Editing an antibody against an AraC-family regulator

The target is an AraC-family transcriptional regulator from Alphaproteobacteria, possibly just one domain of the protein. Its site combines helical surfaces, bearing arginines and nonpolar side chains, with glycine-containing loops.

Target sequence: MGTVCEAIYADPADPRGSEAWGAELGMSGRTLARRFEAELGMSFRSWRRRLRLFKAIELLGGGMDVTQTAMELGYGSSSAFIYAFRTDMGCGPQTYMRGRMMSLVTR

Starting antibody Fv: VH: EVQLVESGGGLVQPGGSLRLSCATSGYTDDDYTRHWMRQAPGKGLEWVAGIWDLIGITSYADSVKGRFTISVDKSKNTLYLQMNSLRAEDTAVYYCARLEAEVERDTIIENEVWGQGTLVTVSS VL: DIQMTQSPSSLSASVGDRVTITCRASQDIDKFLNWYQQKPGKAPKLLIYYASNLASGVPSRFSGSGSGTDYTLTISSLQPEDFATYYCQQADSRVYTFGAGTKVEIK

Here is the predicted structure of the unmutated complex.
Amino acid sequence: MGTVCEAIYADPADPRGSEAWGAELGMSGRTLARRFEAELGMSFRSWRRRLRLFKAIELLGGGMDVTQTAMELGYGSSSAFIYAFRTDMGCGPQTYMRGRMMSLVTR
Amino acid sequence: EVQLVESGGGLVQPGGSLRLSCATSGYTDDDYTRHWMRQAPGKGLEWVAGIWDLIGITSYADSVKGRFTISVDKSKNTLYLQMNSLRAEDTAVYYCARLEAEVERDTIIENEVWGQGTLVTVSS
Amino acid sequence: DIQMTQSPSSLSASVGDRVTITCRASQDIDKFLNWYQQKPGKAPKLLIYYASNLASGVPSRFSGSGSGTDYTLTISSLQPEDFATYYCQQADSRVYTFGAGTKVEIK
């Protein structure tokens, strides 16, 4: 599972799901998911979502716009990225960054 | 296949307490956002509370803030709503819902599941 | 809290009619607007997310549009199964709010 994590960390836009990675490693997607959870304490899907979310915050914080951030993380559209971000964060990326910028200004 | 089953509704006096449960059945993981909604008889939908599990944040409607507490027991895959200081206006059918967005390239596969609802009646 | 003003509160239409429902937010919600359908005795069903995207399995006769404060749900050709109450819901903040609903009845 270390190889899968290293590949996705190097390229967060990697489109390979658990089925595709399972095929790469000679196992079913279900078997890969089970072993991934046993070794890492969370599902492959959860781990990748968490990685992409933290990378999104890093890229946005570094000044990348929302559309470019969506592309860097392998989303097919900015709408898909914004929806996923709001679903996980409870607010859109621009709203999140506005709150963060206000915190930095008031220090 | 994921199903949500609410329980714990019933008749309670004003000022009383009640705990609603929302058990998840089927295969699931811990990456989804969970909510409670309610609908008073003959009225529209109202959002009550949400928990964003990935980031550990909760939020509440103003009408219930300070009285209701949302929580998750991950070992039992069960969502709770602790309702204290109940009022007549809290009478409603309460729904739990799970919201998850899965994104495969340019396709969003939203996985939104709602329970059947449980009735809470707050009456003398 | 963000207030959602939905109109009309009810309407009567014939099968095949074009139906338009509007929703106005008390502030700019940046397209974080969902549409739900609810039939009597049933839980709500997501139709449209992020103002204009169809949820899975939703027929193409449903469409959403809008930005800023003004949003619209359109049913291009009403079908018998479309009798329901429709709700808009803002998700711009972590305090979600619904519109009062629009009941669609057959003439």

Heavy-chain residues are prefixed H:, light-chain residues L:, and target residues have no prefix. Numbering runs sequentially along each chain. All structures and outcomes here are model predictions, and none has been checked by experiment.

At the outset, CDR-H1 and CDR-H2 meet the target around S46, R50 and T87 to G90. CDR-H3 reaches R45, Y75, G76 and Y83, while the light chain lies across I82, R86 and G90. Each step tests an edit against the working design, the best one found up to that point.

Step 1. L:D92E, in CDR-L3, is predicted to be harmless. The aspartate only grazes C91, G92 and T95, so lengthening it may disturb little. The variant cannot be placed reliably on the target, however, which leaves its contacts unknown. The working design keeps aspartate.

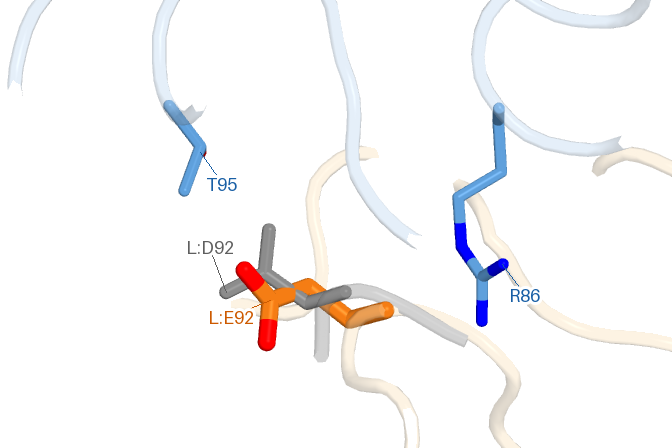
L:D92E near R86 and T95, with the old side chain in gray, the new one in orange and target residues in blue. The close-ups each come from a single predicted structure, whose polar contacts are dashed; the text goes by what most predictions agree on, which may be fewer bonds.

Step 2. L:S93T, next along the loop, also comes out as harmless in the prediction. Serine and threonine both just brush G90, so the added methyl group finds no evident use. Serine stays.

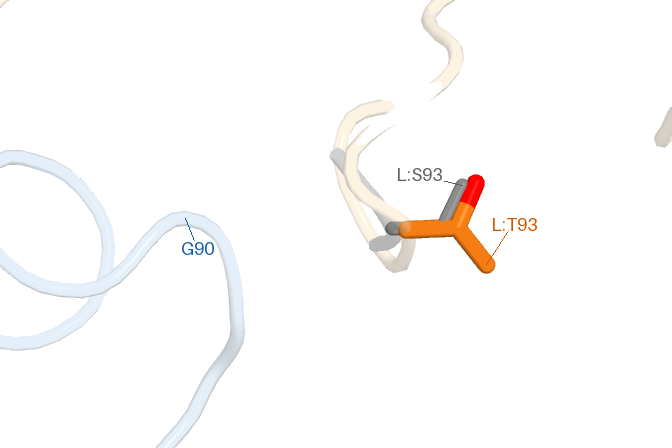
L:S93T beside target G90.

Step 3. L:F32L, in CDR-L1, is predicted to be very helpful. Phenylalanine rests against I82, R86 and G92, whereas leucine keeps I82 and R86 but releases G92. Meanwhile L:D92 gains a hydrogen bond to the G92 backbone. The smaller side chain may preserve the useful nonpolar contact while letting CDR-L3 settle against the target loop. The edit enters the working design.

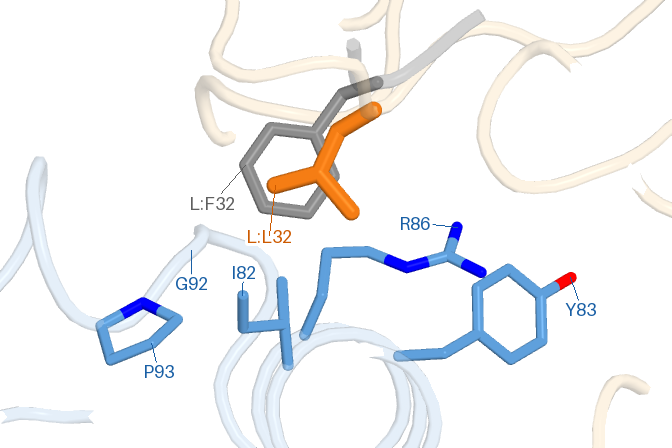
L:F32L among I82, Y83, R86, G92 and P93.

Step 4. L:D92E, tried on this new background, is predicted to be very harmful. The aspartate now hydrogen-bonds to T95 and the G92 backbone, partly through its own backbone. The glutamate variant has no dependable placement, but an extra methylene could plausibly spoil such close geometry. An edit's effect can change once its neighbors change. Aspartate is retained.

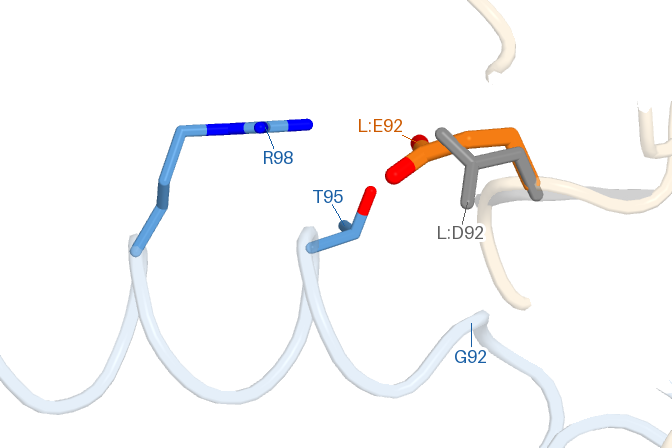
L:D92E laid onto the earlier design's pose, near G92, T95 and R98.

Step 5. For H:I109T, in CDR-H3, the prediction is a helpful change. Neither residue makes lasting contact with the target, and H:E100 loses a salt bridge with R45, so the contacts do not explain the gain. An effect on the loop's shape is possible. Threonine is carried forward.

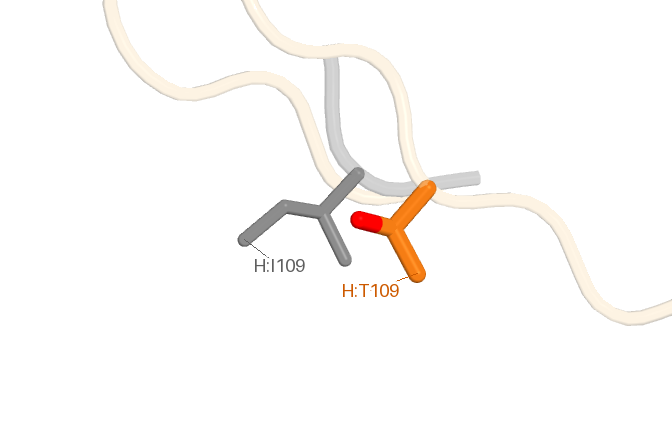
H:I109T, with no target residue close enough to be drawn.

Step 6. L:S93T returns and is predicted to be very harmful. Serine only skims G90 and C91, and the variant's position on the target is uncertain. One possibility is that a branched side chain is harder to accommodate now that neighboring L:D92 is anchored. The edit is dropped.

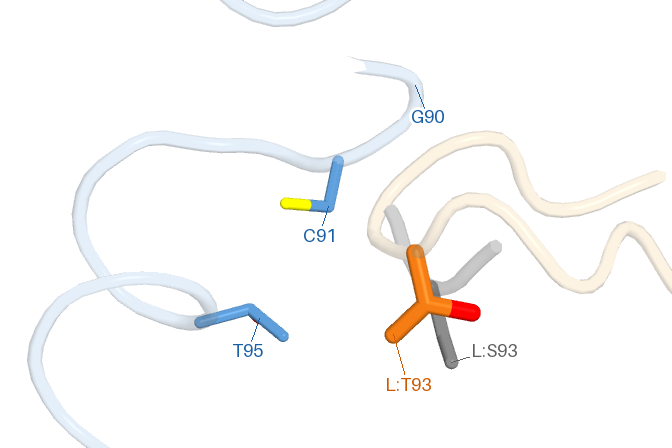
L:S93T laid onto the earlier design's pose, near G90, C91 and T95.

Step 7. L:D92E, now alongside H:T109, is again very harmful by prediction. Aspartate still bonds to G92 and T95, and glutamate again yields no trustworthy arrangement. This supports the idea that keeping the charge is not enough when reach matters. The working design is unchanged.

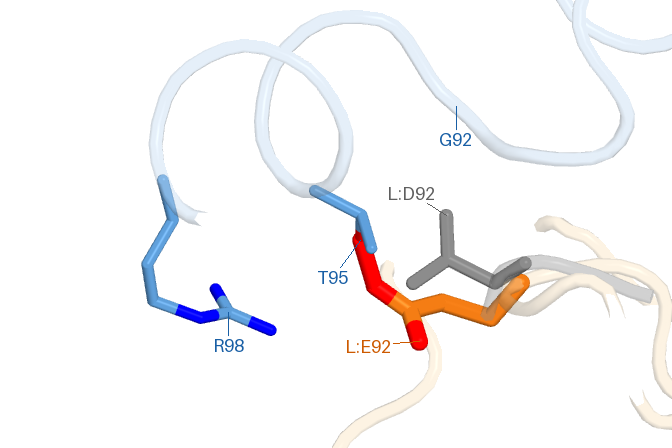
L:D92E near G92, T95 and R98.

Step 8. H:E102R reverses a charge in CDR-H3 and is predicted to be helpful. Glutamate lies against R45 and forms a salt bridge with it; arginine keeps the contact but brings like charges together, normally a cost. Elsewhere, H:D30 gains a salt bridge with R45, H:I57 takes over from H:W52 against M89, and L:Y96 loses its packing with G90. The benefit may come from this rearrangement, in which R45 finds another acidic partner. Arginine joins the working design.

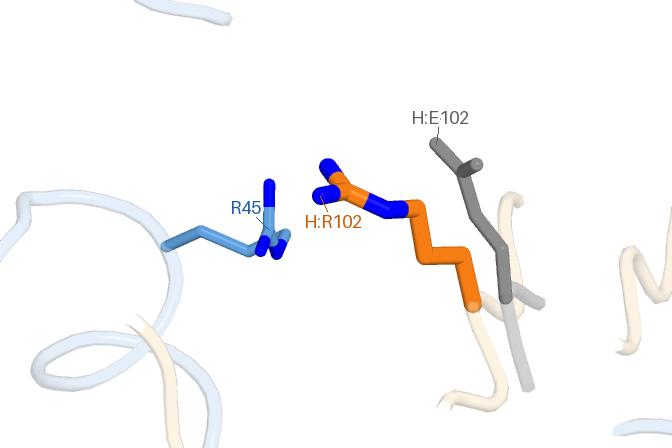
H:E102R beside target R45.

Step 9. H:E110L, also in CDR-H3, registers as very harmful in the model. Both side chains make only glancing contact with Y83. Although L:Y96 gains contacts with R86 and G90, the hydrogen bonds from H:T33 to T87 and L:A91 to R86 disappear, as does L:D30's contact with I82. The glutamate may support the interface indirectly, and it is kept.

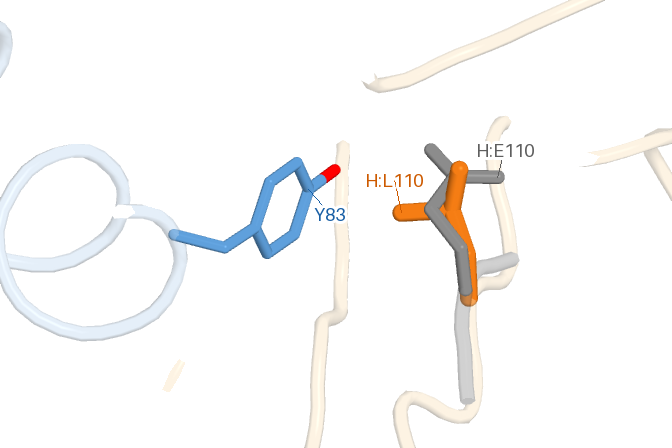
H:E110L beside target Y83.

Step 10. L:D92Y is predicted to be very harmful. The ring leans on T95, but the hydrogen bonds to G92 and T95 are gone. The losses extend to the L:A91 bond with R86, the H:D30 salt bridge with R45 and H:I55's contact with L53, while H:R105 gains packing with G76. As with glutamate, a larger residue seems unable to reproduce the short aspartate's bonds, so L:D92 stays.

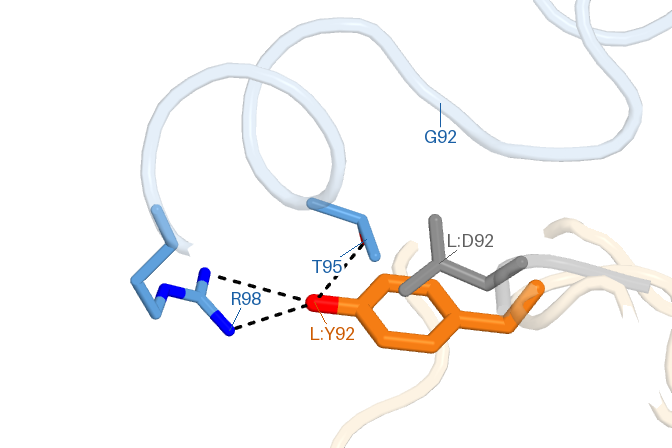
L:D92Y near G92, T95 and R98.

Step 11. With H:L54Y, in CDR-H2, the predicted effect is harmful. Leucine nestles among S46, R49, R50 and D88, and its backbone hydrogen-bonds to R50. Tyrosine retains only the packing with R50 and D88. New contacts appear elsewhere, including an H:A101 backbone bond to R49, but H:I55 leaves L53, H:I57 leaves M89 and H:T33 loses its bond to T87. The ring probably fits this spot poorly, and leucine remains.

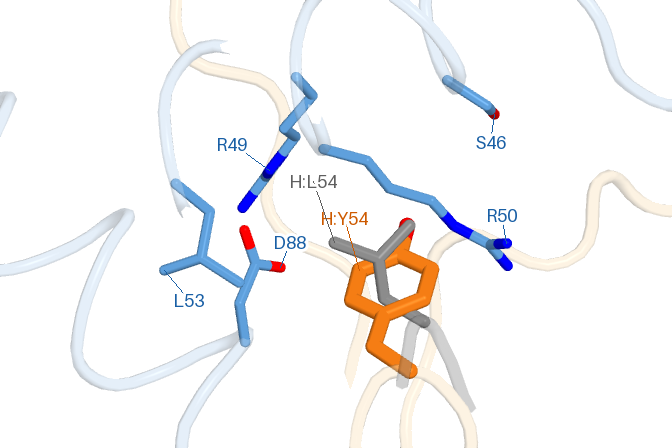
H:L54Y among S46, R49, R50, L53 and D88.

Step 12. H:D106N removes a charge from CDR-H3 and is predicted to be harmful. Either residue sits against G76. The L:A91 bond to R86 is lost, while packing is gained at M89, A80 and G90. The local contacts offer no clear explanation, though a negative charge may suit this arginine-rich site. The edit is not adopted.

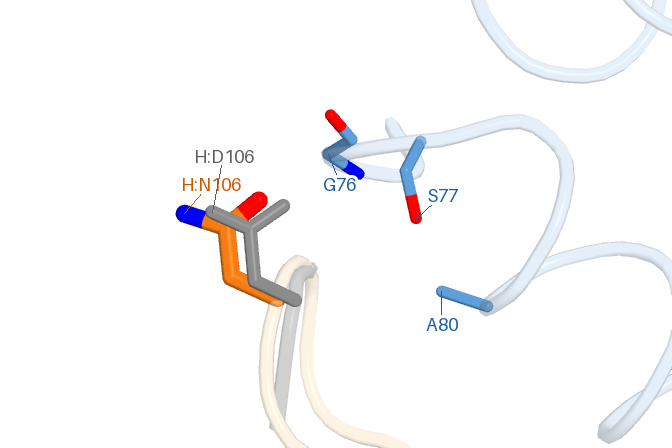
H:D106N near G76, S77 and A80.

Step 13. L:Y49W, a framework edit, is expected to be harmless. Both aromatic rings lie against Y83, which suggests that either size serves. L:D28 gains a hydrogen bond to Q94, while L:Y50 loses its bond to S79. With no clear advantage, tyrosine stays.

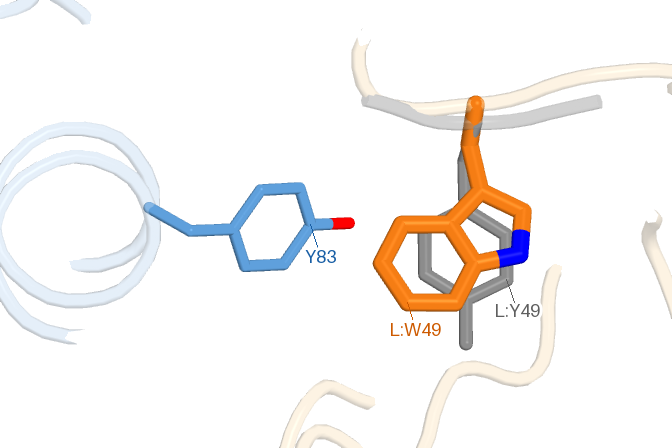
L:Y49W beside target Y83.

Step 14. H:D31E, in CDR-H1, is likewise predicted to be harmless. Aspartate hydrogen-bonds to S46, whereas glutamate merely brushes S46 and R49. L:D28 again picks up Q94, so the S46 bond may be dispensable or offset. The working design keeps aspartate.

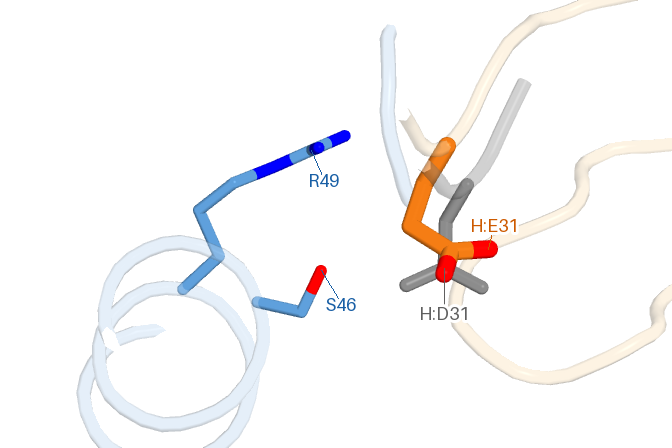
H:D31E near S46 and R49.

Step 15. The model rates H:T33H, in the same loop, as harmful. Threonine hydrogen-bonds to the T87 backbone, while histidine simply rests against T87. H:D31 trades its S46 bond for salt bridges with R45 and R49, and H:I108 gains A80, but the light chain loses contacts at I82 and S79. The bulkier ring may shift the interface by more than the new salt bridges repay. Threonine is retained.

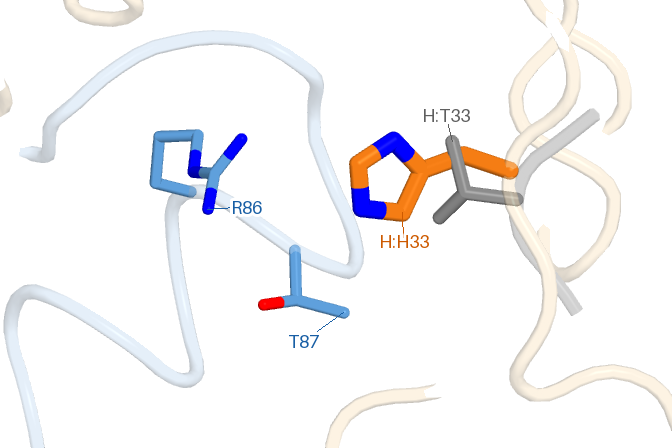
H:T33H near R86 and T87.

Step 16. H:L54V is predicted to be harmful. Valine gives up leucine's close packing and its backbone bond to R50, only grazing R50, L53 and D88. As with tyrosine, H:I55 and H:I57 lose L53 and M89, despite some gains elsewhere. Since larger and smaller replacements both fare worse, leucine's shape appears to matter, and it stays.

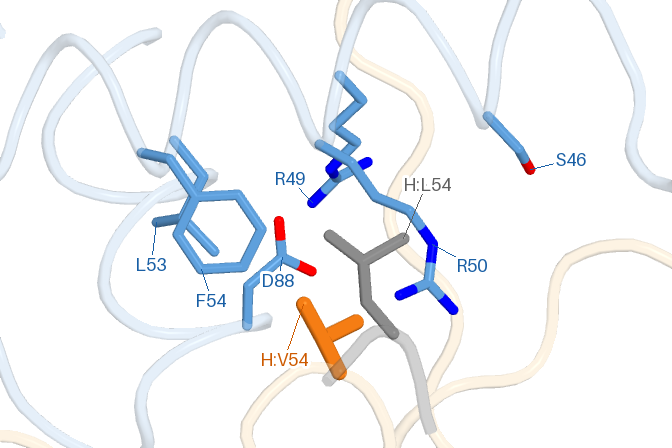
H:L54V among S46, R49, R50, L53, F54 and D88.

The best design overall carries L:F32L + H:I109T + H:E102R. It is predicted to be far better than the start, and its interface is modelled with confidence.

Final design: VH: EVQLVESGGGLVQPGGSLRLSCATSGYTDDDYTRHWMRQAPGKGLEWVAGIWDLIGITSYADSVKGRFTISVDKSKNTLYLQMNSLRAEDTAVYYCARLEARVERDTITENEVWGQGTLVTVSS VL: DIQMTQSPSSLSASVGDRVTITCRASQDIDKLLNWYQQKPGKAPKLLIYYASNLASGVPSRFSGSGSGTDYTLTISSLQPEDFATYYCQQADSRVYTFGAGTKVEIK

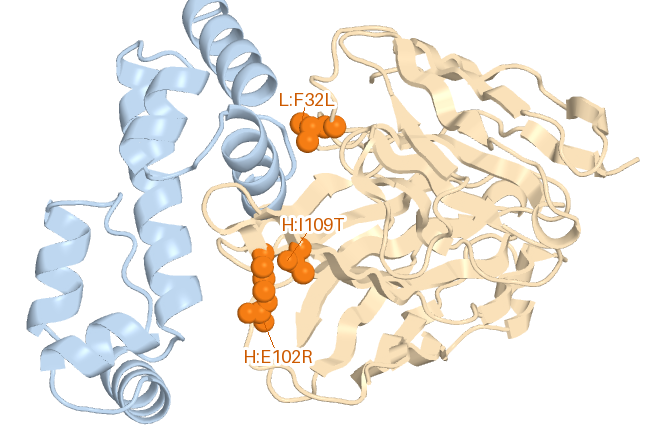
The final complex, with the target in pale blue, the binder in pale orange and side chains that differ from the start as orange spheres.

On the light chain, the predictions favor leucine over phenylalanine at L:32, against I82 and R86, together with a short aspartate at L:92 that bonds to G92 and T95. Once those bonds form, they argue against enlarging L:92 or adding a branch at L:93. L:A91 bonds to R86, L:R94 and L:Y96 bond to the M89 and G90 backbones, and either tyrosine or tryptophan at L:49 can cover Y83.

On the heavy chain, they favor leucine at H:54 beside R50 and D88, supported by isoleucines at H:55 and H:57 against L53, F54 and M89. H:33 does better with threonine's hydroxyl, directed at the T87 backbone, than with histidine's ring. R45 and R49 pair with acidic H:D30, while H:31 accepts either acid. In CDR-H3, nonpolar H:A101, H:V103 and H:I108 cover the surface around Y75 and Y83. Arginine at H:102, threonine at H:109 and the acids at H:106 and H:110 are preferred, although their direct contacts do not show why.

Above all, the predictions favor side chains sized to preserve hydrogen bonds with the target's backbone, and they warn against assuming that more bulk, more hydrophobicity or another salt bridge will improve a design.